# Shaping a nanobody against a Nocardia ATP-binding protein

The target is an ATP-binding protein from Nocardia, or possibly one domain of it. The site is a mostly helical surface with an adjoining loop, and it mixes hydrophobic and charged side chains.

Target sequence: MSEWISRPATETRVVGVRVPADLSQLTMLRALAETVSLIAEFAVDEVTDIRVALDEVATALIVAALPDGAVECEFEFDERGIKVRAESVVTVPDALDEHGFAWQVLATITEDLAAQRKPFDSDLGGYPISVEFSQLRTGSGPR

Starting nanobody (VHH, 113 residues): QVQLQESGGGLVQAGGSLRLSCAASGNTFSNFLMGWYRQAPGKEREFVAAINFFGFAYYADSVKGRFTISRDNAKNTVYLQMNSLKPEDTAVYYCASGFGDYWGQGTQVTVSS

This is the structural model for those sequences.
């Protein structure tokens, strides 16, 4: 990136992690989400909502994941906001039911909460799933 | 299998208080959001309050300042303290948890004028 005169203020960053599908890994995922949110200069309440949403989604993916499975999380962020994507291969086709209580709560505290579910994949031995949500920075004022 | 058991409903005069409890059992909900919906006859189910494992709470605008949600993680129990009750709060209150279809049977709250 040798000369991006008009882009530095809107440059998007992406970080990601792949961890075993184990509840002990929630500490790592939570720490990364918090660090990214602080780097992106979110307000405290916004950081809390991002963490709450990630905790719920990651926990659900871990609980539903294949034995010896993994969860992959990706954080895409800039001055305007953050987009979080969490993925795994799960044992049931209806993991993270959109009619469930947690989904409905998360839909009110995040933007664009959505899941993409694939049919059983015999090579993977389960159902691939991708869950996304985003959060805009509020009160961002001049920046 | 997840089971949710509500208690604490009843009949109360306007301005009164009630405390609902919801005990949860099973293996997948201990780290999830727990909370309450309510449904009055002929109306859609309405979100009331939720609390996550770490104690961060969320409320519908219609109950803010009057209702307080709390949880005891050791007992897998969520509580809804309902103060300054109004006739509009009359509904069946359902405990709910997590992403699955985990709902209680409901407890009736009736607030009379």

None of these binders has been made or assayed, so every structure and binding effect is a prediction. Numbering runs sequentially along each chain and follows no antibody scheme.

At the start, binder Y37, F47, A50 and A96 surround target F101, while binder G98 forms backbone hydrogen bonds with target F101 and A102. Binder L33 and F99 both lie against target E56 and A102, and CDR2 covers the area around target V52. Each round makes replacements in the baseline, the best binder so far.

## The CDR loops and the helical face

Round 1: What does N31->I + F56->A do?

Result: A large predicted gain follows, and this variant becomes the baseline. In CDR1, N31 only grazes target L23 and T59, whereas I31 settles against both. In CDR2, A56 gives up most of the contact that the phenylalanine makes with target T48 and V52. Isoleucine plausibly suits the nonpolar surface of target L23 better than an amide does, but removing the ring may also help, and the two effects cannot be separated.

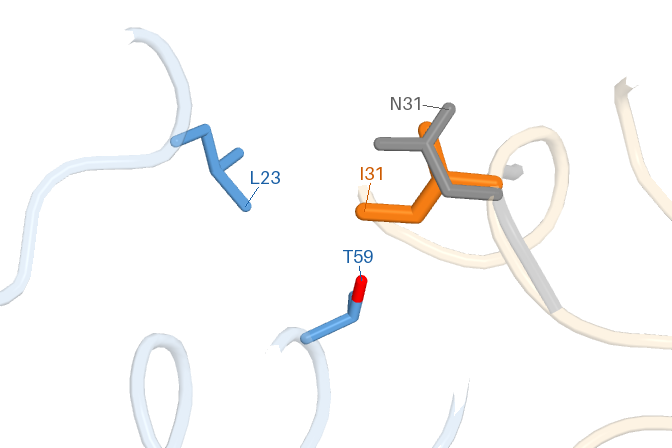
N31->I beside target L23 and T59, with the old side chain in gray, the new one in orange and target residues in blue. Each close-up shows one of several predicted models, with close polar atoms joined by dashes; the description keeps to bonds found in a majority of the models.

Round 2: How does L33->I + G98->R fare?

Result: It underperforms badly in silico and is dropped. In the baseline, binder L33 lies against target E56, A102 and V105, and binder G98 pairs with the target backbone. The variant cannot be placed reliably, so its contacts are unknown. Arginine may be too large where the two backbones meet, and isoleucine's branching could also alter the fit.

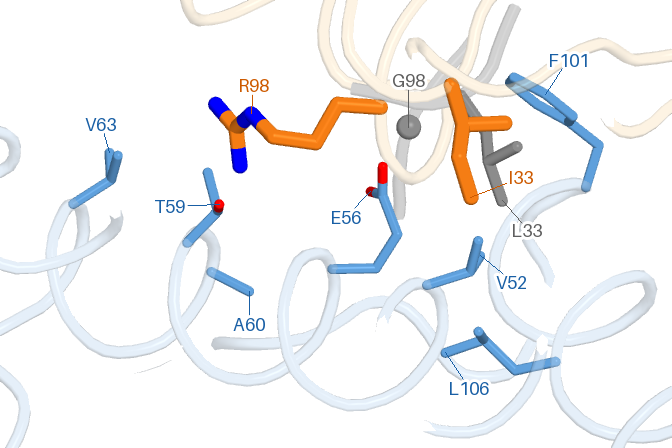
L33->I + G98->R, with target residues including V52, E56 and F101.

Round 3: What comes of L33->H + F54->L + F99->V?

Result: The variant is predicted to bind far worse, so the baseline stands. F99 in CDR3 normally reaches target L96, W103 and L106, among others, and F54 in CDR2 leans on target R30. No dependable binding arrangement emerges. Valine may underfill a hydrophobic pocket, while histidine brings polarity near target A102 and V105.

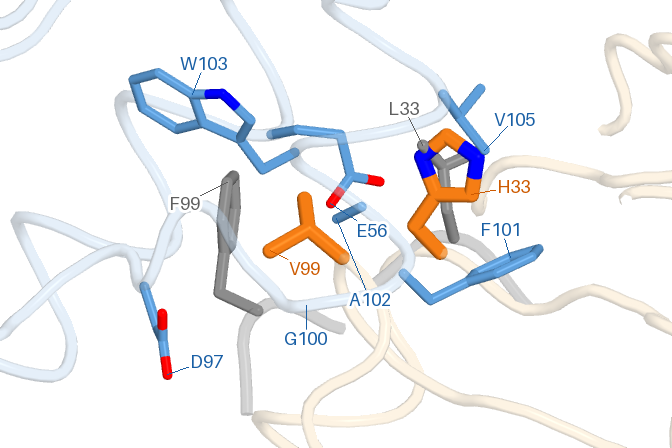
F99->V and L33->H, with target residues including E56, A102, W103 and V105.

Round 4: What happens with G35->M + N52->L?

Result: The modelled interface deteriorates sharply, and neither replacement is kept. Binder G35 lightly touches target F101, and binder N52 rests on target V52. The variant's position is uncertain, but a methionine could well occupy space that the target's ring needs.

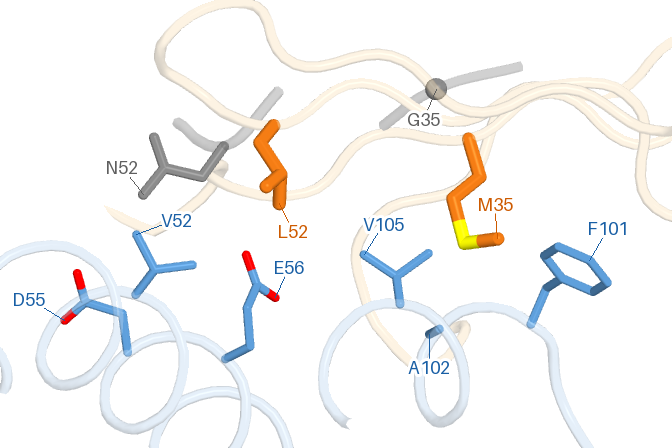
G35->M + N52->L, with target residues including V52, E56 and F101.

## CDR1 and the rim

Round 5: What is the effect of F32->L + N52->S?

Result: The pair is predicted to be tolerated, with no clear gain, and the baseline stays. Binder F32 contacts target T59 and A60, while L32 shifts to target D55, E56 and T59. Binder S52 keeps the contact with target V52. Nearby, binder T28 loses target V63 and binder I31 loses target L23, so new and lost contacts may roughly cancel.

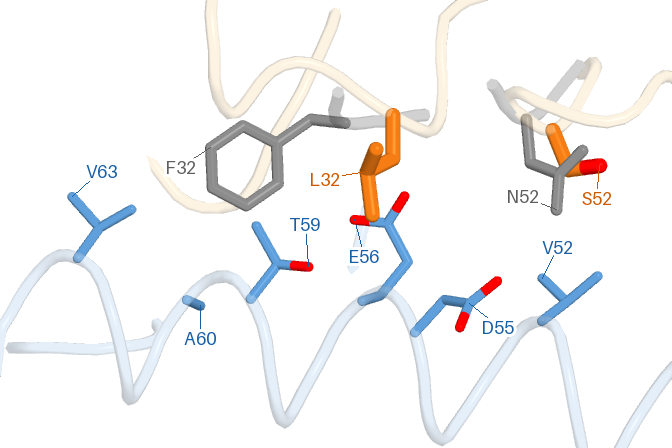
F32->L + N52->S, with target residues including V52, D55, E56 and T59.

Round 6: Where does T28->W + F32->H + F54->Q lead?

Result: Predicted binding is about level, and nothing is carried forward. Binder W28 lacks the threonine's contact with target V63, and binder H32 trades packing for a hydrogen bond to target E56. Binder Q54 merely brushes target R51, while binder F53 takes over the contact with target R30. This rim seems able to exchange one interaction for another.

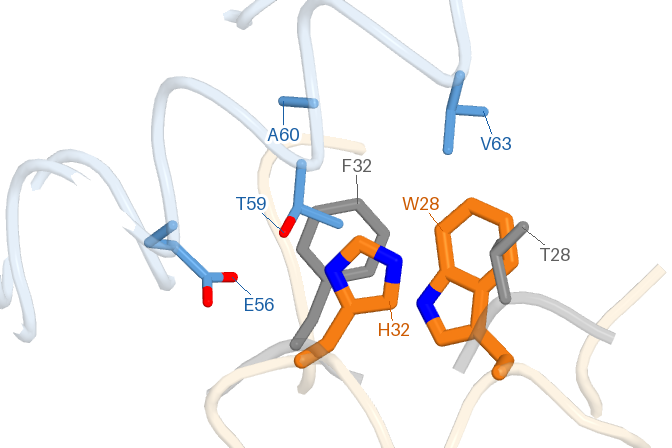
T28->W and F32->H, with target E56, T59, A60 and V63.

Round 7: How about S30->F + G100->N?

Result: The variant roughly matches the baseline in silico and is not adopted. Binder position 30 makes no lasting target contact as either serine or phenylalanine. Binder position 100 only skims target G100 and F101, before and after. Both side chains probably engage the target too little to matter.

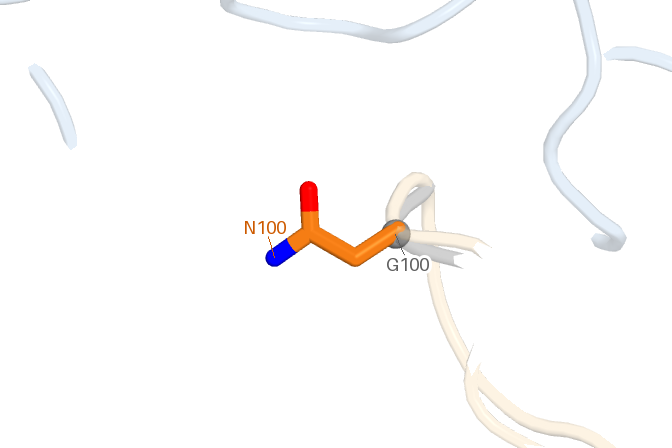
The binder's G100->N replacement, with no target residue near enough to be drawn.

## The region around target F101

Round 8: What does A50->P + F99->W bring?

Result: There is no clear predicted gain or loss, and the baseline is retained. Binder P50 meets target F101 and V105 as the alanine does. Binder W99 keeps the phenylalanine's partners and adds target V57. The pocket apparently accepts a larger ring, although the extra contact brings no evident benefit in this pairing.

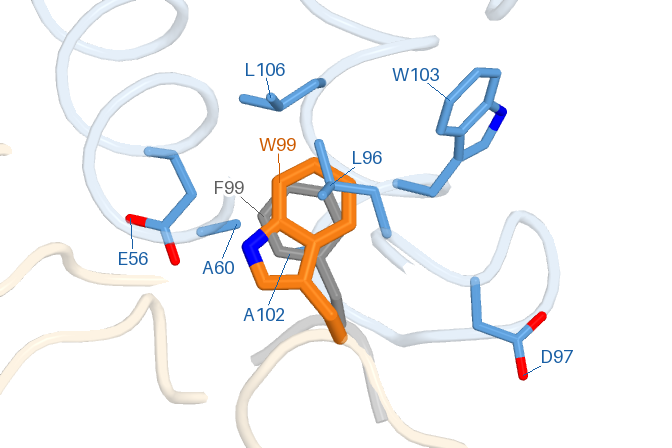
F99->W, with target residues including A60, L96, W103 and L106.

Round 9: What follows from S97->D + G98->V?

Result: This pair is predicted to be severely damaging and is discarded. In the baseline's CDR3, S97 grazes target F101, next to the backbone hydrogen bonds of binder G98. The variant finds no trustworthy placement. Valine may obstruct that close approach, and aspartate would add a charge beside a nonpolar ring.

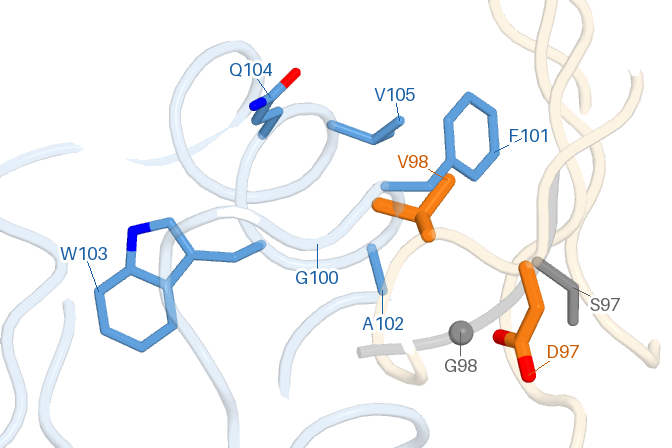
S97->D + G98->V, with target residues including G100, F101 and A102.

Round 10: How does the binder respond to L33->F + G35->K + F54->R?

Result: The predicted loss is large, and the baseline holds. The original residues contact target V105, F101 and R30 respectively, but the new ones cannot be located with confidence. Phenylalanine and lysine may crowd the hydrophobic centre, and arginine could be repelled by target R30 and R51. Any of the three might be responsible.

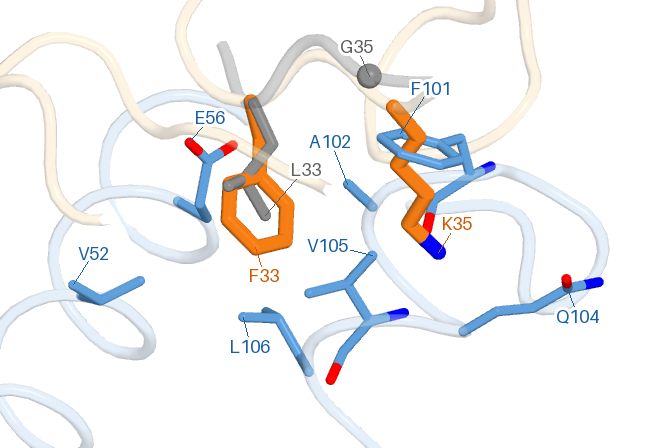
L33->F and G35->K, with target residues including E56, F101 and V105.

Round 11: What about I31->P + A96->F?

Result: In silico it underperforms by a wide margin, so it is set aside. Binder I31 ordinarily sits against target L23 and T59, and binder A96 against target F101. Without a credible model of the complex, the cause is conjecture. Proline may distort CDR1, or the new ring may collide with target F101.

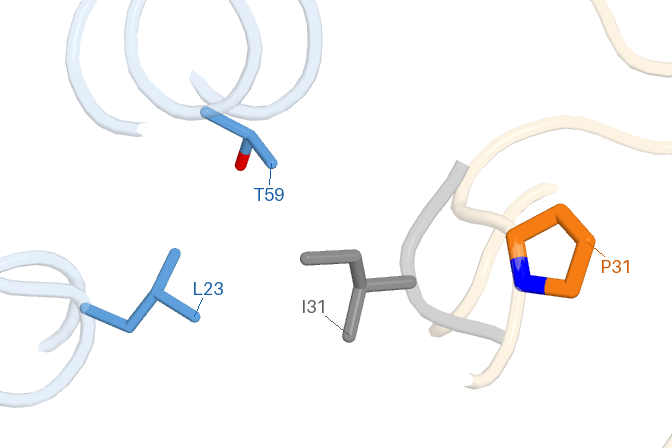
I31->P, with target L23 and T59.

## CDR2 and the surface around target V52

Round 12: What happens with N52->S + F54->E + G100->N?

Result: The variant is predicted to bind better, and all three replacements enter the baseline. Where binder F54 leans on target R30, E54 forms a salt bridge with target R51, despite lying near the like charge of target D55. Binder S52 still meets target V52, and binder N100 remains peripheral. Both of those replacements also appear in earlier neutral rounds, which makes the salt bridge the likeliest explanation, though no variant isolates it.

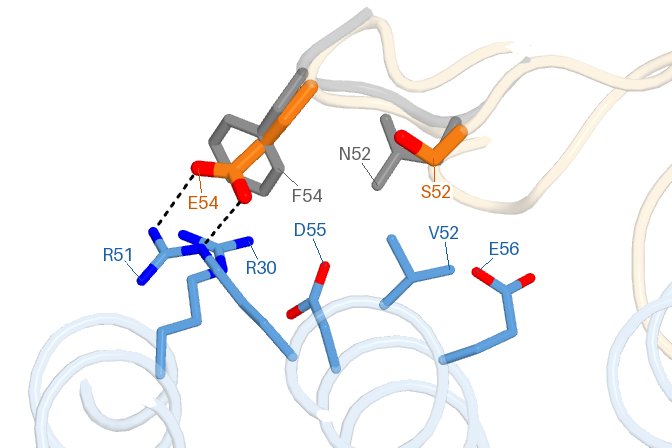
F54->E and N52->S, with target R30, R51, V52, D55 and E56.

Round 13: How does F32->Y + S52->T compare?

Result: The modelled interface deteriorates, and the pair is not kept. Binder F32 now spans target E56, T59 and A60, but Y32 retains only T59. Binder T52 stays on target V52, and binder E54 gains a salt bridge with target R30. The lost packing may outweigh that added charge pair, although threonine could carry a cost of its own.

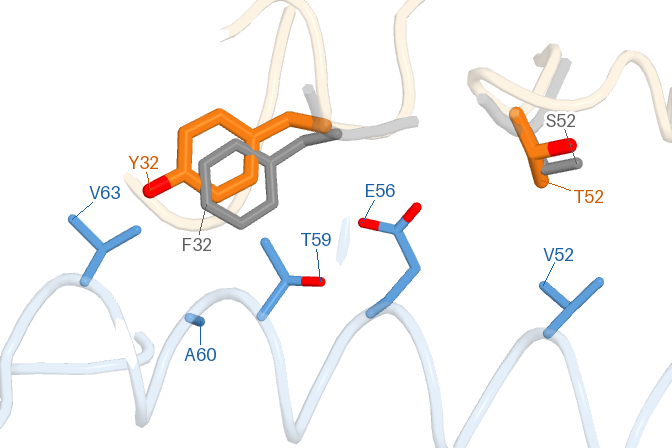
F32->Y + S52->T, with target residues including V52, E56, T59 and A60.

## CDR1 and CDR3 around target E56

Round 14: What does G35->K + F99->Y do?

Result: It brings a large predicted loss, leaving the baseline in place. Binder G35 borders target F101, and binder F99 nestles against target L96 and W103. No reliable contacts can be read for their replacements. Every variant with a long side chain at binder position 35 fares poorly, which casts suspicion on lysine, but tyrosine's hydroxyl may also be unwelcome in a largely nonpolar pocket.

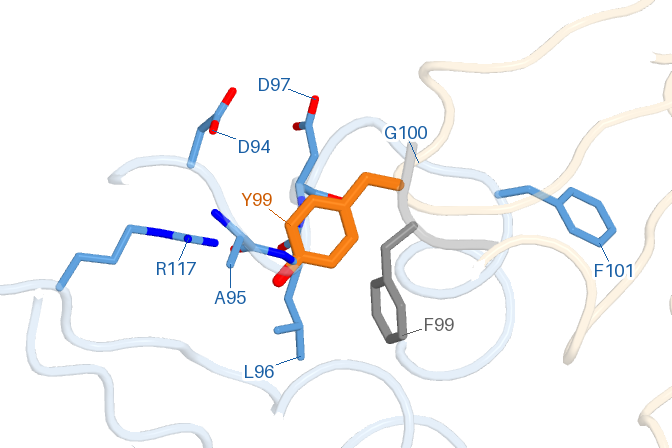
F99->Y, with target residues including L96, D97 and F101.

Round 15: What comes of F32->L + N100->G?

Result: Predicted binding hardly moves, and the baseline is unchanged. Binder L32 again exchanges target A60 for D55, while binder I31 loses its hold on target L23 and T59. Restoring glycine at binder position 100 leaves the same faint contact with the target, suggesting that the asparagine contributes little.

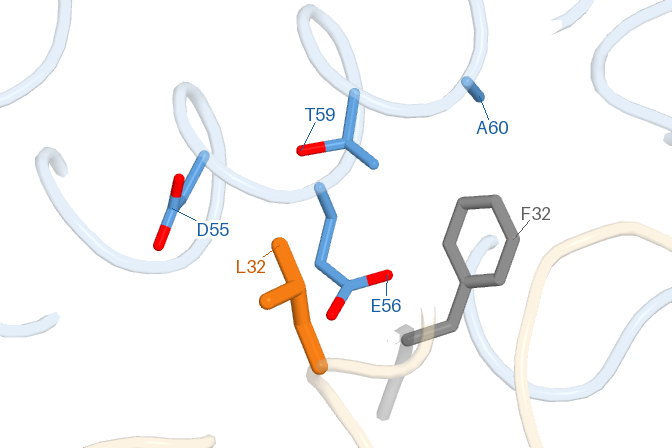
F32->L, with target D55, E56, T59 and A60.

Round 16: What is the effect of F32->E + Y58->F + G98->L?

Result: The combination is predicted to bind far worse and is dropped. In the baseline, binder Y58 hydrogen-bonds to target D49, which phenylalanine's side chain cannot do. Binder E32 would put a negative charge where the ring meets target E56, and binder L98 could disrupt the backbone pairing. These remain inferences, since the variant has no well-defined placement.

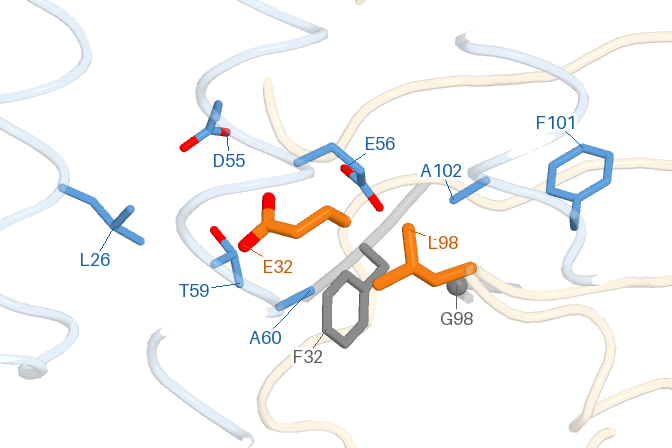
F32->E and G98->L, with target residues including E56, T59, F101 and A102.

## The whole interface

The best design comes from round 12 and is predicted to bind far better than the start. It carries N31->I + N52->S + F54->E + F56->A + G100->N.

Final sequence: QVQLQESGGGLVQAGGSLRLSCAASGNTFSIFLMGWYRQAPGKEREFVAAISFEGAAYYADSVKGRFTISRDNAKNTVYLQMNSLKPEDTAVYYCASGFNDYWGQGTQVTVSS

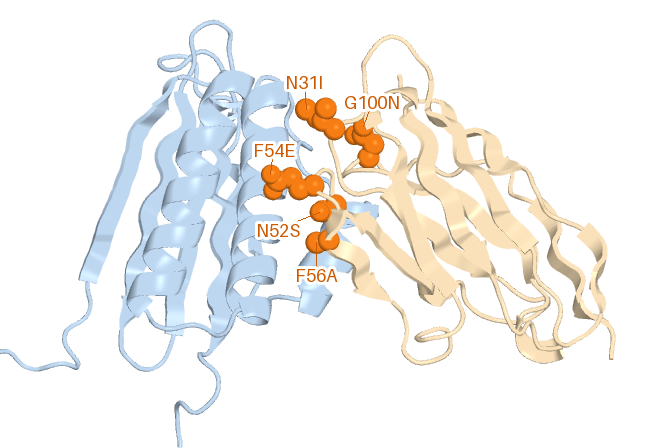
The final complex, with the target in pale blue, the binder in pale orange and the side chains that differ from the start as orange spheres.

What does this target want from a binder?

The predictions favor a close fit around target F101, with aromatic binder Y37 and F47 beside small residues at binder positions 35, 50 and 96. They also favor binder G98 for backbone pairing, L33 against target E56, A102 and V105, and phenylalanine or tryptophan at binder position 99.

Toward the rim, the favored binder combines hydrophobic I31, phenylalanine or leucine at 32, small residues at 52 and 56, acidic E54 facing target R51, and Y58 bonded to target D49. Binder positions 28, 30 and 100 appear permissive.

The predictions argue against bulk at binder positions 35, 96 and 98, against replacing L33, and against valine or tyrosine at 99. Each of these warnings rests on combined replacements, and those that recur, at positions 33, 35 and 98, have the most support.